Designing a helical minibinder against Thermosipho endoribonuclease YbeY

Target, YbeY: MIYNENFEYDEKFLEIMNEVLKEELKKEVNVGLVFVDRDEIEKLNKEYRRMEGPTDVLTFVYGDEDLYAEVFVCEEIVRENAEKFLSSFEDELLTVLIHAALHVAGYDHEYDTSKSEEMFRKQEYYLRKYKDN

Starting binder, 78 residues: SEEELRRYAEYANDADYEVLTLRAHLEIILAMYEESGGGGESDRILAAIRSTAEDIVRVEAELETAIEQVERALEELQ

Predicted structure:
């Protein structure tokens, strides 16, 4: 189940993220979803990934039954990307959440170009499945 | 170290994925330009095309750097 205390957007986003995780992991997992500002996500990126600069999303996989993973999203950056690509905030948020779910499911643990292409195809599959609902 | 190798591999995969995503966005934006016929919105669409193409160039350079780091980390493990 996806946990966010004060989720301000359509509940379908959480349902879709949960369904992607169930389909890919073949089990239900508990994931925390947290919206953070630009300064917070830069700090998390530097402290835990040892990278500089902002990012739209970070994922941390713990593997615990109570909390399998945490996903941090910077909605400010998601909005900027939507404007940049002439897309809607909702479409960009859905893309980010599906991407994060695939990351939690383990699609990027080793360098492998074929896994990047598979992850992208899976993202496109789930976007087509859920986008016009 | 193995930890460094995993970190660099993750960055390379992320950059590769980002290039694929940027190229998909660019295809959509190019289609918008063709449909616009050069009207007032075309300036916004052209700016989006330019910005996305610049991001592709930048992220491809980051990918090359990440791959070099993976190769160095592999050599150090041998």
């Amino acid at each position: 189940m996806i946990y966010n205390e004060n989720f301000e957007y359509d509940e379908k986003f959480l349902e879709i993220m949960n369904e992607v995780l169930k389909e890919e992991l073949k089990k239900e997992v508990n994931v925390g979803l947290v919206f953070v500002d630009r300064d917070e996500i830069e700090k998390l990126n530097k402290e835990y990934r040892r990278m500089e600069g902002p990012t739209d999303v970070l994922t941390f996989v713990y593997g615990d039954e109570d909390l399998y993973a945490e996903v941090f999203v910077c909605e400010e950056i998601v909005r900027e990307n939507a404007e940049k690509f002439l897309s809607s905030f909702e479409d960009e948020l859905l893309t980010v959440l599906i991407h994060a779910a695939l990351h939690v499911a383990g699609y990027d643990h080793e360098y492998d170009t074929s896994k990047s292409e598979e992850m992208f195809r899976k993202q496109e599959y789930y976007l087509r499945k859920y986008k016009d609902n | 170290s193995e930890e460094e190798l995993r970190r660099y591999a993750e960055y390379a995969n992320d950059a590769d994925y980002e290039v694929l995503t940027l190229r998909a966005h660019l295809e959509i934006i190019l289609a918008m330009y063709e449909e616009s016929g050069g009207g007032g919105e075309s300036d916004r669409i052209l700016a989006a095309i330019r910005s996305t193409a610049e991001d592709i160039v930048r992220v491809e350079a980051e990918l090359e750097t990440a791959i070099e780091q993976v190769e160095r980390a592999l050599e150090e493990l041998q």

The binder's first helix runs from the target's Arg49, Arg50 and Met51, past an acidic loop around Tyr111, to a helical surface bearing His99, Met119, Phe120 and Gln123. Its first and second helices both meet target Phe85 and Leu86. All structures and binding effects here are computed estimates that experiments would have to confirm. Each step is compared with the parent, meaning the best design so far.

Step 1 makes Ala9→Leu and Tyr11→Leu in the binder. Ala9 rests against target Tyr111, while Tyr11 lies on target Met51 and hydrogen-bonds to the Arg49 backbone. The variant ranks far worse and is dropped. No reliable bound structure emerges, so crowding at position 9 and a lost bond at 11 are only possibilities.

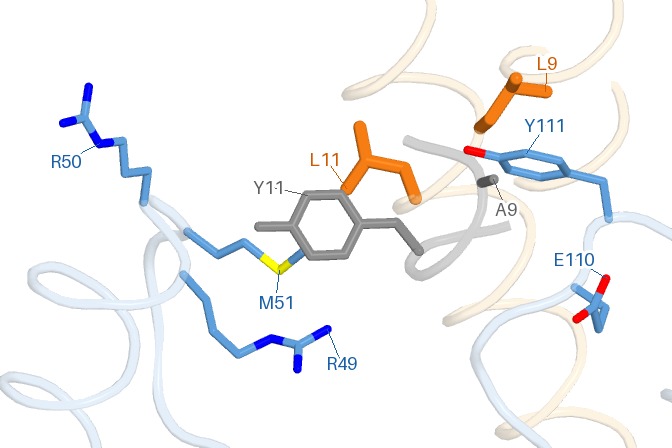
Ala9→Leu and Tyr11→Leu, with old side chains in gray, new ones in orange, and target residues including Arg49, Met51 and Tyr111 in blue. In every panel, a dashed line is a polar contact in that particular model; the description keeps to bonds found in a majority of the models.

Step 2 pairs Asp16→Ala with His25→Arg. Asp16 hydrogen-bonds to target Ser116, and His25 leans on target Phe85. The pair is predicted to strengthen binding and is kept. Arg25 retains the Phe85 contact and adds a salt bridge to target Glu92, while Ala16 only grazes the target. The new charge pair plausibly outweighs the lost hydrogen bond, though removing an acid near the acidic loop may also help.

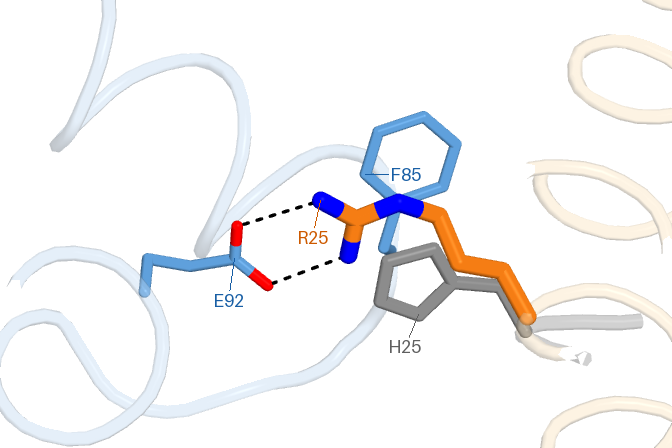
His25→Arg with target Phe85 and Glu92.

Step 3 tries Asp14→Ala and Thr21→Trp. Asp14 forms a salt bridge with target Arg49, and Thr21 brushes target Phe120 and Gln123. Predicted binding weakens sharply, so the parent stays. The variant cannot be placed with confidence; alanine cannot make the bridge, and tryptophan may be too bulky.

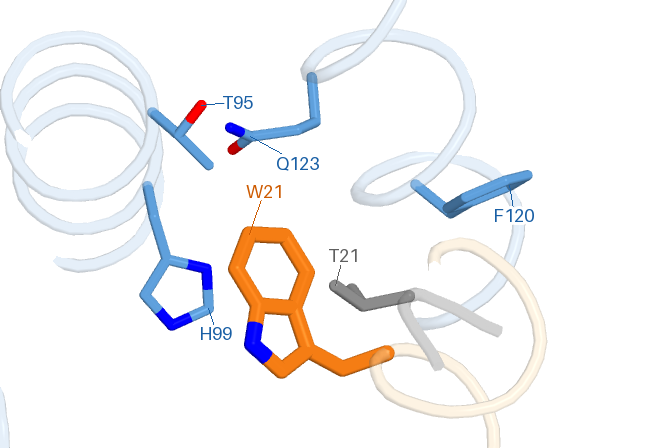
Thr21→Trp among target Thr95, His99, Phe120 and Gln123.

Step 4 brings Asn13→Lys and Ser51→Glu. Asn13 hydrogen-bonds to the target's Glu110 backbone and, through its own backbone, to Ser116. Ser51, on the second helix, just reaches target Lys84. This ranks worse and is set aside. Lys13 adds a bond to the target's Asp108 backbone and lies along the acidic loop, while Glu51 stays marginal. These contacts do not explain the decline.

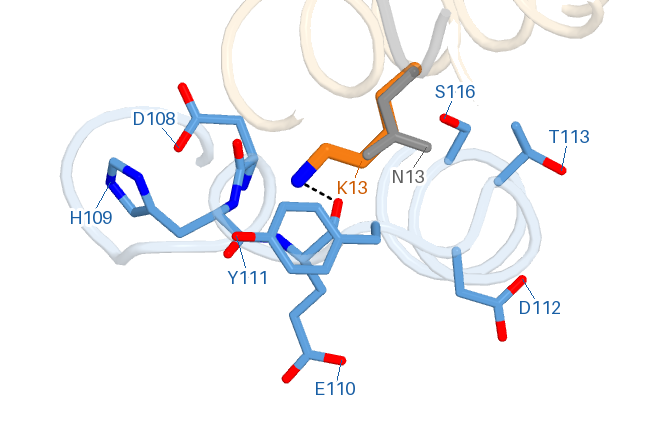
Asn13→Lys beside target Asp108, Glu110, Asp112 and Ser116.

Step 5 combines Asn13→Phe with Tyr17→Phe. Asn13 has the bonds just described, while Tyr17 sits among target His99, Met119, Phe120 and Gln123, hydrogen-bonding to His99 and Gln123. The combination is predicted to boost binding and becomes the parent. Phe13 spreads across target Asp108, Tyr111, Lys115, Ser116 and Met119, and Phe17 keeps tyrosine's packing without its bonds. Burying nonpolar rings seems to matter more here than polar bonding, though neither substitution is tested alone.

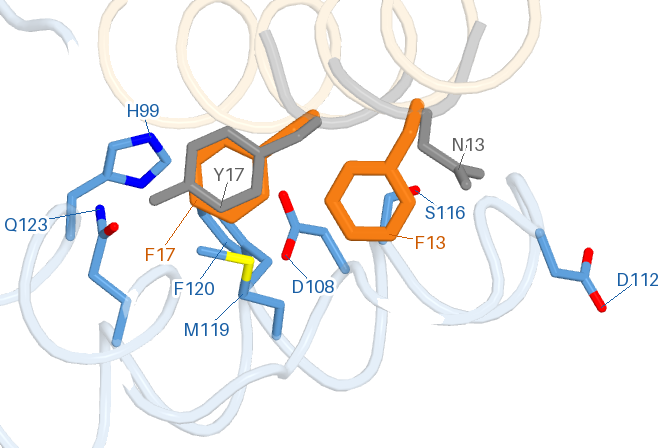
Asn13→Phe and Tyr17→Phe with target His99, Asp108, Met119 and Phe120.

Step 6 makes Ala16→Lys, Phe17→Ile, Arg25→Val and Ala48→Leu. On the target, the old residues respectively touch Thr113, the His99 and Phe120 surface, Phe85 and Glu92, and Leu86. The result ranks far worse and is discarded. There is no dependable model of the complex, but losing both the ring and the salt bridge is a likely cost.

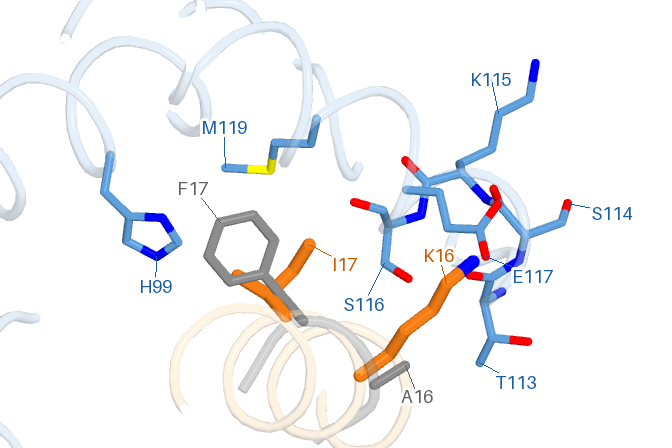
Phe17→Ile and Ala16→Lys, overlaid on the parent's pose, near target His99, Thr113 and Met119.

Step 7 tries Arg7→Ile and Asp43→Glu. Arg7 sits near the similarly charged target Arg50, and Asp43 has no lasting target contact. The ranking is essentially unchanged, and the parent stays. Neither new residue engages the target consistently, so any relief of repulsion appears to count for little in this variant.

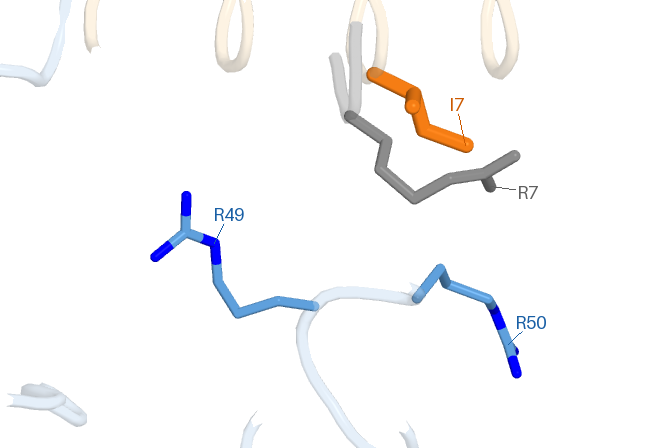
Arg7→Ile near target Arg49 and Arg50.

Step 8 introduces Tyr11→Gln, Thr21→Gln, Ala24→Ser and Ala61→Gly. Tyr11 lies on target Met51, Thr21 and Ala24 skim target Phe120, and Ala61 makes no regular contact. The design ranks better, and all four carry forward. Gln11 still meets Met51, Gln21 and Ser24 settle against Phe120, and Gln21 hydrogen-bonds to target Gln123. Binder Arg7 also now presses against target Arg50. A closer fit around Phe120 is a reasonable explanation, but the credit cannot be divided.

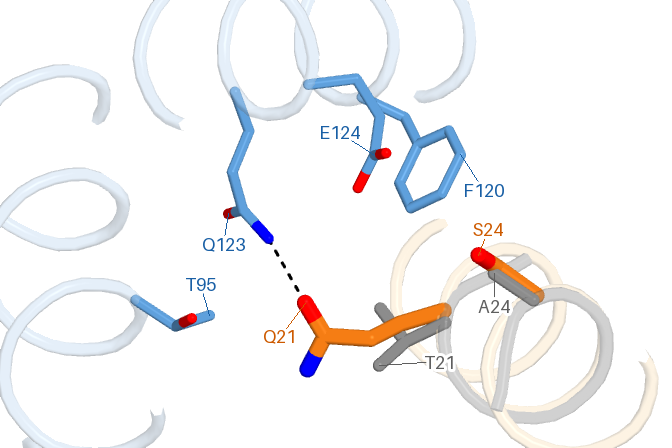
Thr21→Gln and Ala24→Ser with target Phe120 and Gln123.

Step 9 pairs Arg25→Asp with Arg44→Trp. Arg25 contacts target Phe85 and Glu92, and Arg44 rests on target Leu86. These are predicted to diminish binding greatly and are not kept. The bound arrangement is uncertain, but aspartate would bring a negative charge toward Glu92, and tryptophan might crowd Leu86.

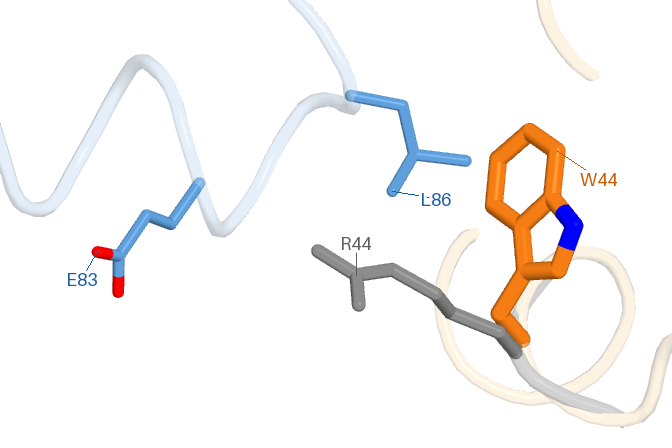
Arg44→Trp, overlaid on the parent's pose, with target Glu83 and Leu86.

Step 10 makes Arg7→Lys and Phe17→Asn. Arg7 touches target Arg50, while Phe17 nestles among target His99, Met119, Phe120 and Gln123. The variant ranks far worse, leaving the parent in place. Lys7 still meets Arg50, but Asn17 trades the ring's packing for a hydrogen bond to target Ser116. Binder Phe13 also shifts off target Lys115, Ser116 and Met119. The aromatic center seems to come apart, and a new salt bridge from binder Glu10 to target Arg49 does not compensate.

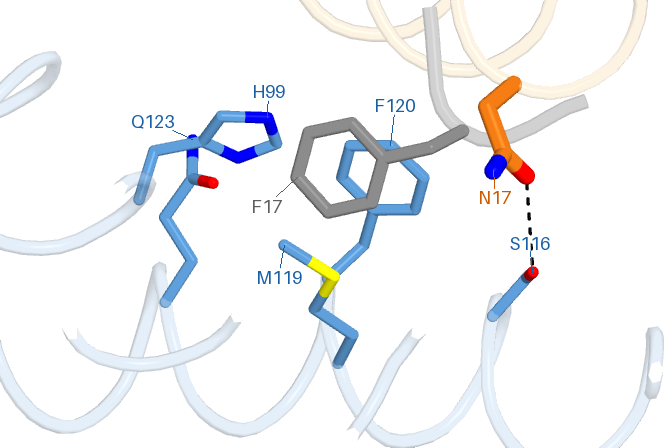
Phe17→Asn with target His99, Ser116, Met119 and Phe120.

Step 11 tries Ala16→Ser and Phe17→Pro, replacing a contact with target Thr113 and the same ring against Met119 and Phe120. Binding is predicted to weaken severely, and both are dropped. No trustworthy placement results. Besides removing the ring, proline lacks a backbone amide hydrogen and probably distorts the helix.

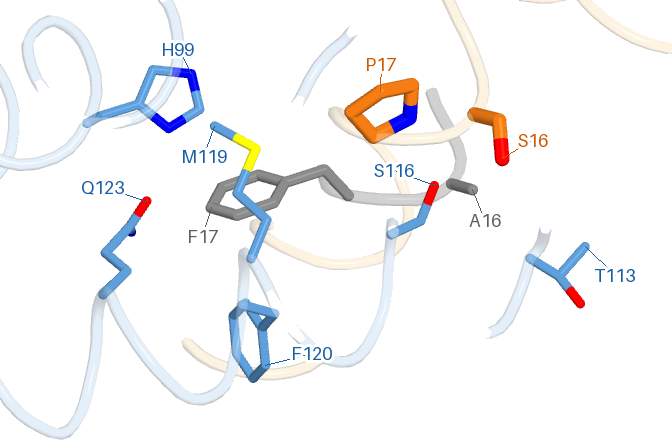
Phe17→Pro and Ala16→Ser near target His99, Thr113 and Phe120.

Step 12 combines Leu20→Gly and Asp55→Ser. Leu20 lies against target Glu117 and Phe120, and Asp55 forms a salt bridge with target Lys84. This ranks far worse and is discarded. Gly20 hardly reaches Phe120, and Ser55 offers Lys84 only a hydrogen bond, with binder Arg58 now near that like charge. Lost packing, a more flexible helix and poorer charge pairing could all contribute.

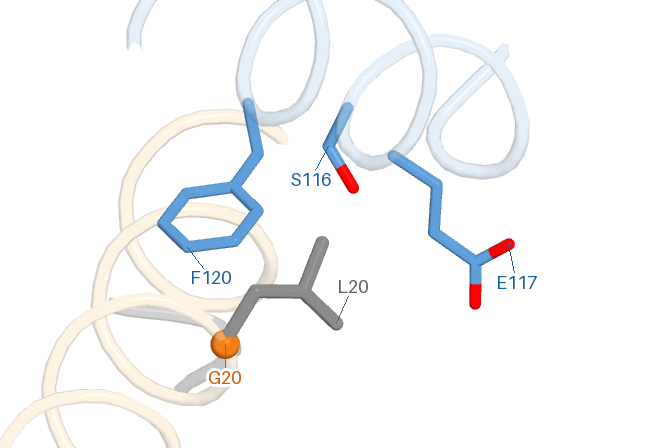
Leu20→Gly with target Ser116, Glu117 and Phe120.

Step 13 pairs Arg7→Ile with Glu10→Ala. Arg7 presses against the positive target Arg50, and Glu10 grazes target Arg49. Together they are predicted to boost binding, giving a new parent. Ile7 touches Arg50 without charge repulsion, while Ala10 has no regular contact and may stabilize the helix. Arg7→Ile made no evident difference alongside Asp43→Glu in step 7, so the gain may depend on Ala10 or on the changed parent.

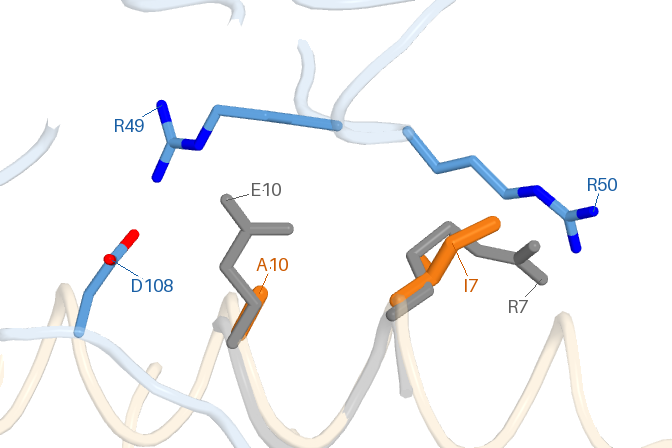
Arg7→Ile and Glu10→Ala near target Arg49, Arg50 and Asp108.

Step 14 makes Gln21→Tyr and Glu62→Ala. Gln21 engages target Phe120 and Gln123, and Glu62 brushes target Met51. The design ranks far worse and is set aside. Tyr21 touches target Phe85, Thr95 and Phe120 and hydrogen-bonds to Glu92, but the Gln123 bond goes and binder Thr52 leaves Phe85. Ala62 makes no lasting contact. As with tryptophan earlier, a large ring at 21 may disturb the surrounding fit.

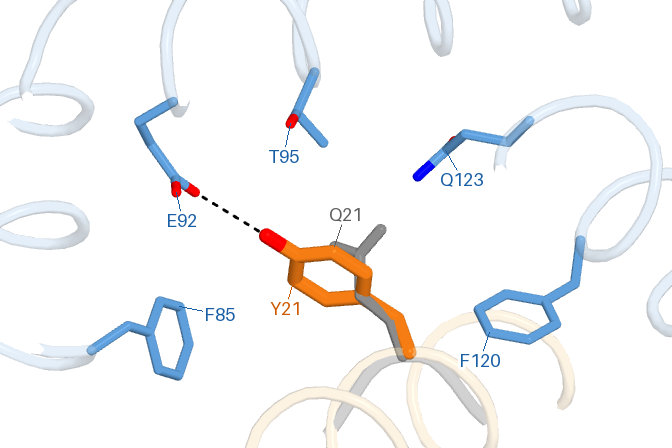
Gln21→Tyr among target Phe85, Glu92, Thr95, Phe120 and Gln123.

Step 15 brings Ala12→Val, Asp14→Glu, Arg25→Gln and Arg44→Glu. Ala12 skims target Thr113, Asp14 and Arg25 pair with target Arg49 and Glu92, and Arg44 touches target Leu86. Predicted binding diminishes steeply, so none is kept. Glu14 hydrogen-bonds to target His103 instead, and Gln25 retains only target Phe85, while Val12 and Glu44 keep the earlier contacts. Losing those salt bridges is the likeliest cause.

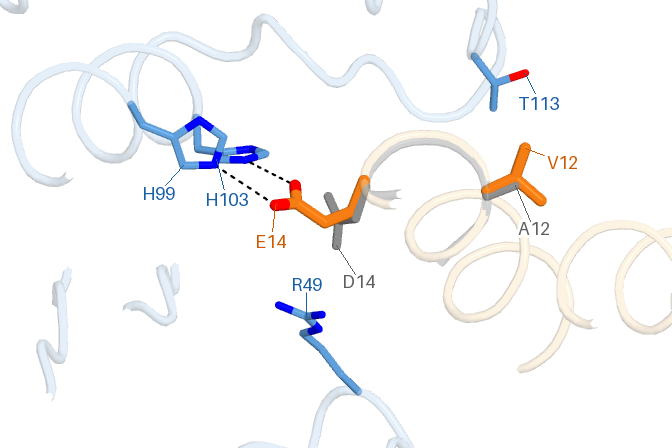
Asp14→Glu and Ala12→Val with target Arg49, His103 and Thr113.

Step 16 tries Glu3→Leu, Leu5→Tyr, Phe13→Tyr and Ala16→Met. Glu3 grazes target Arg50, Leu5 rests on target Tyr111, Phe13 lies between the target's loop and Met119, and Ala16 skims target Thr113 and Ser116. The variant ranks worse, and the parent stays. Tyr13 bonds to the target's Tyr107 backbone and Met16 fills in against Thr113 and Ser116, but Leu3 and Tyr5 lose touch with the target. The lost Leu5 packing or the cost of burying a hydroxyl may outweigh the additions.

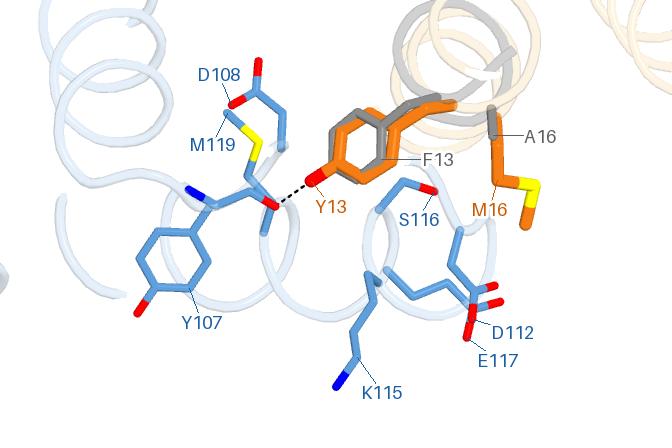
Phe13→Tyr and Ala16→Met with target Tyr107, Asp108, Ser116 and Met119.

The best design overall comes from step 13 and also carries the substitutions of steps 2, 5 and 8. It ranks far better than the start, with a confidently predicted interface.

Final binder: SEEELRIYAAQAFDAAFEVLQLRSRLEIILAMYEESGGGGESDRILAAIRSTAEDIVRVEGELETAIEQVERALEELQ

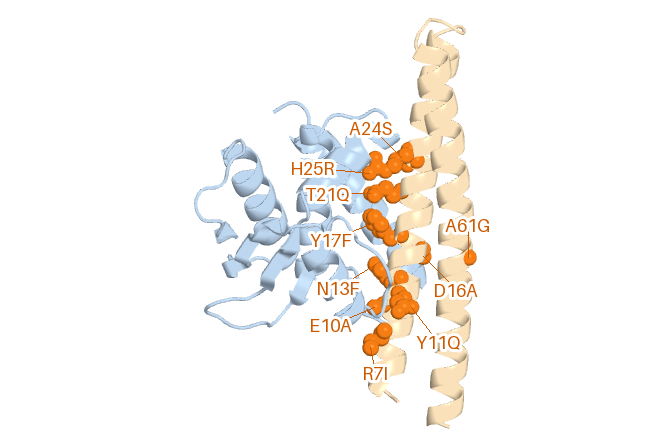
The final complex, with the target pale blue, the binder pale orange and side chains that differ from the start as orange spheres.

For this target, the predictions favor a nonpolar center on the binder's first helix: Phe13 between the target's acidic loop and Met119, Phe17 against target His99 and Phe120, and Leu20 alongside. Next to it they favor modest polar side chains, Gln21 and Ser24, around target Phe120. Charge pairs flank this center, joining binder Asp14, Arg25 and Asp55 to target Arg49, Glu92 and Lys84 respectively. Binder Leu22, Ile29 and Thr52 cover target Phe85, and binder Met32, Arg44, Ile45 and Ala48 surround target Leu86, although most of these are never varied. An uncharged residue suits position 7 beside target Arg50.

Because the substitutions come in groups, the warnings are inferences too. The predictions disfavor removing the ring at 17, putting a large aromatic at 21, placing proline or glycine in the middle of the first helix, and giving up the salt bridges, even when new contacts appear in exchange.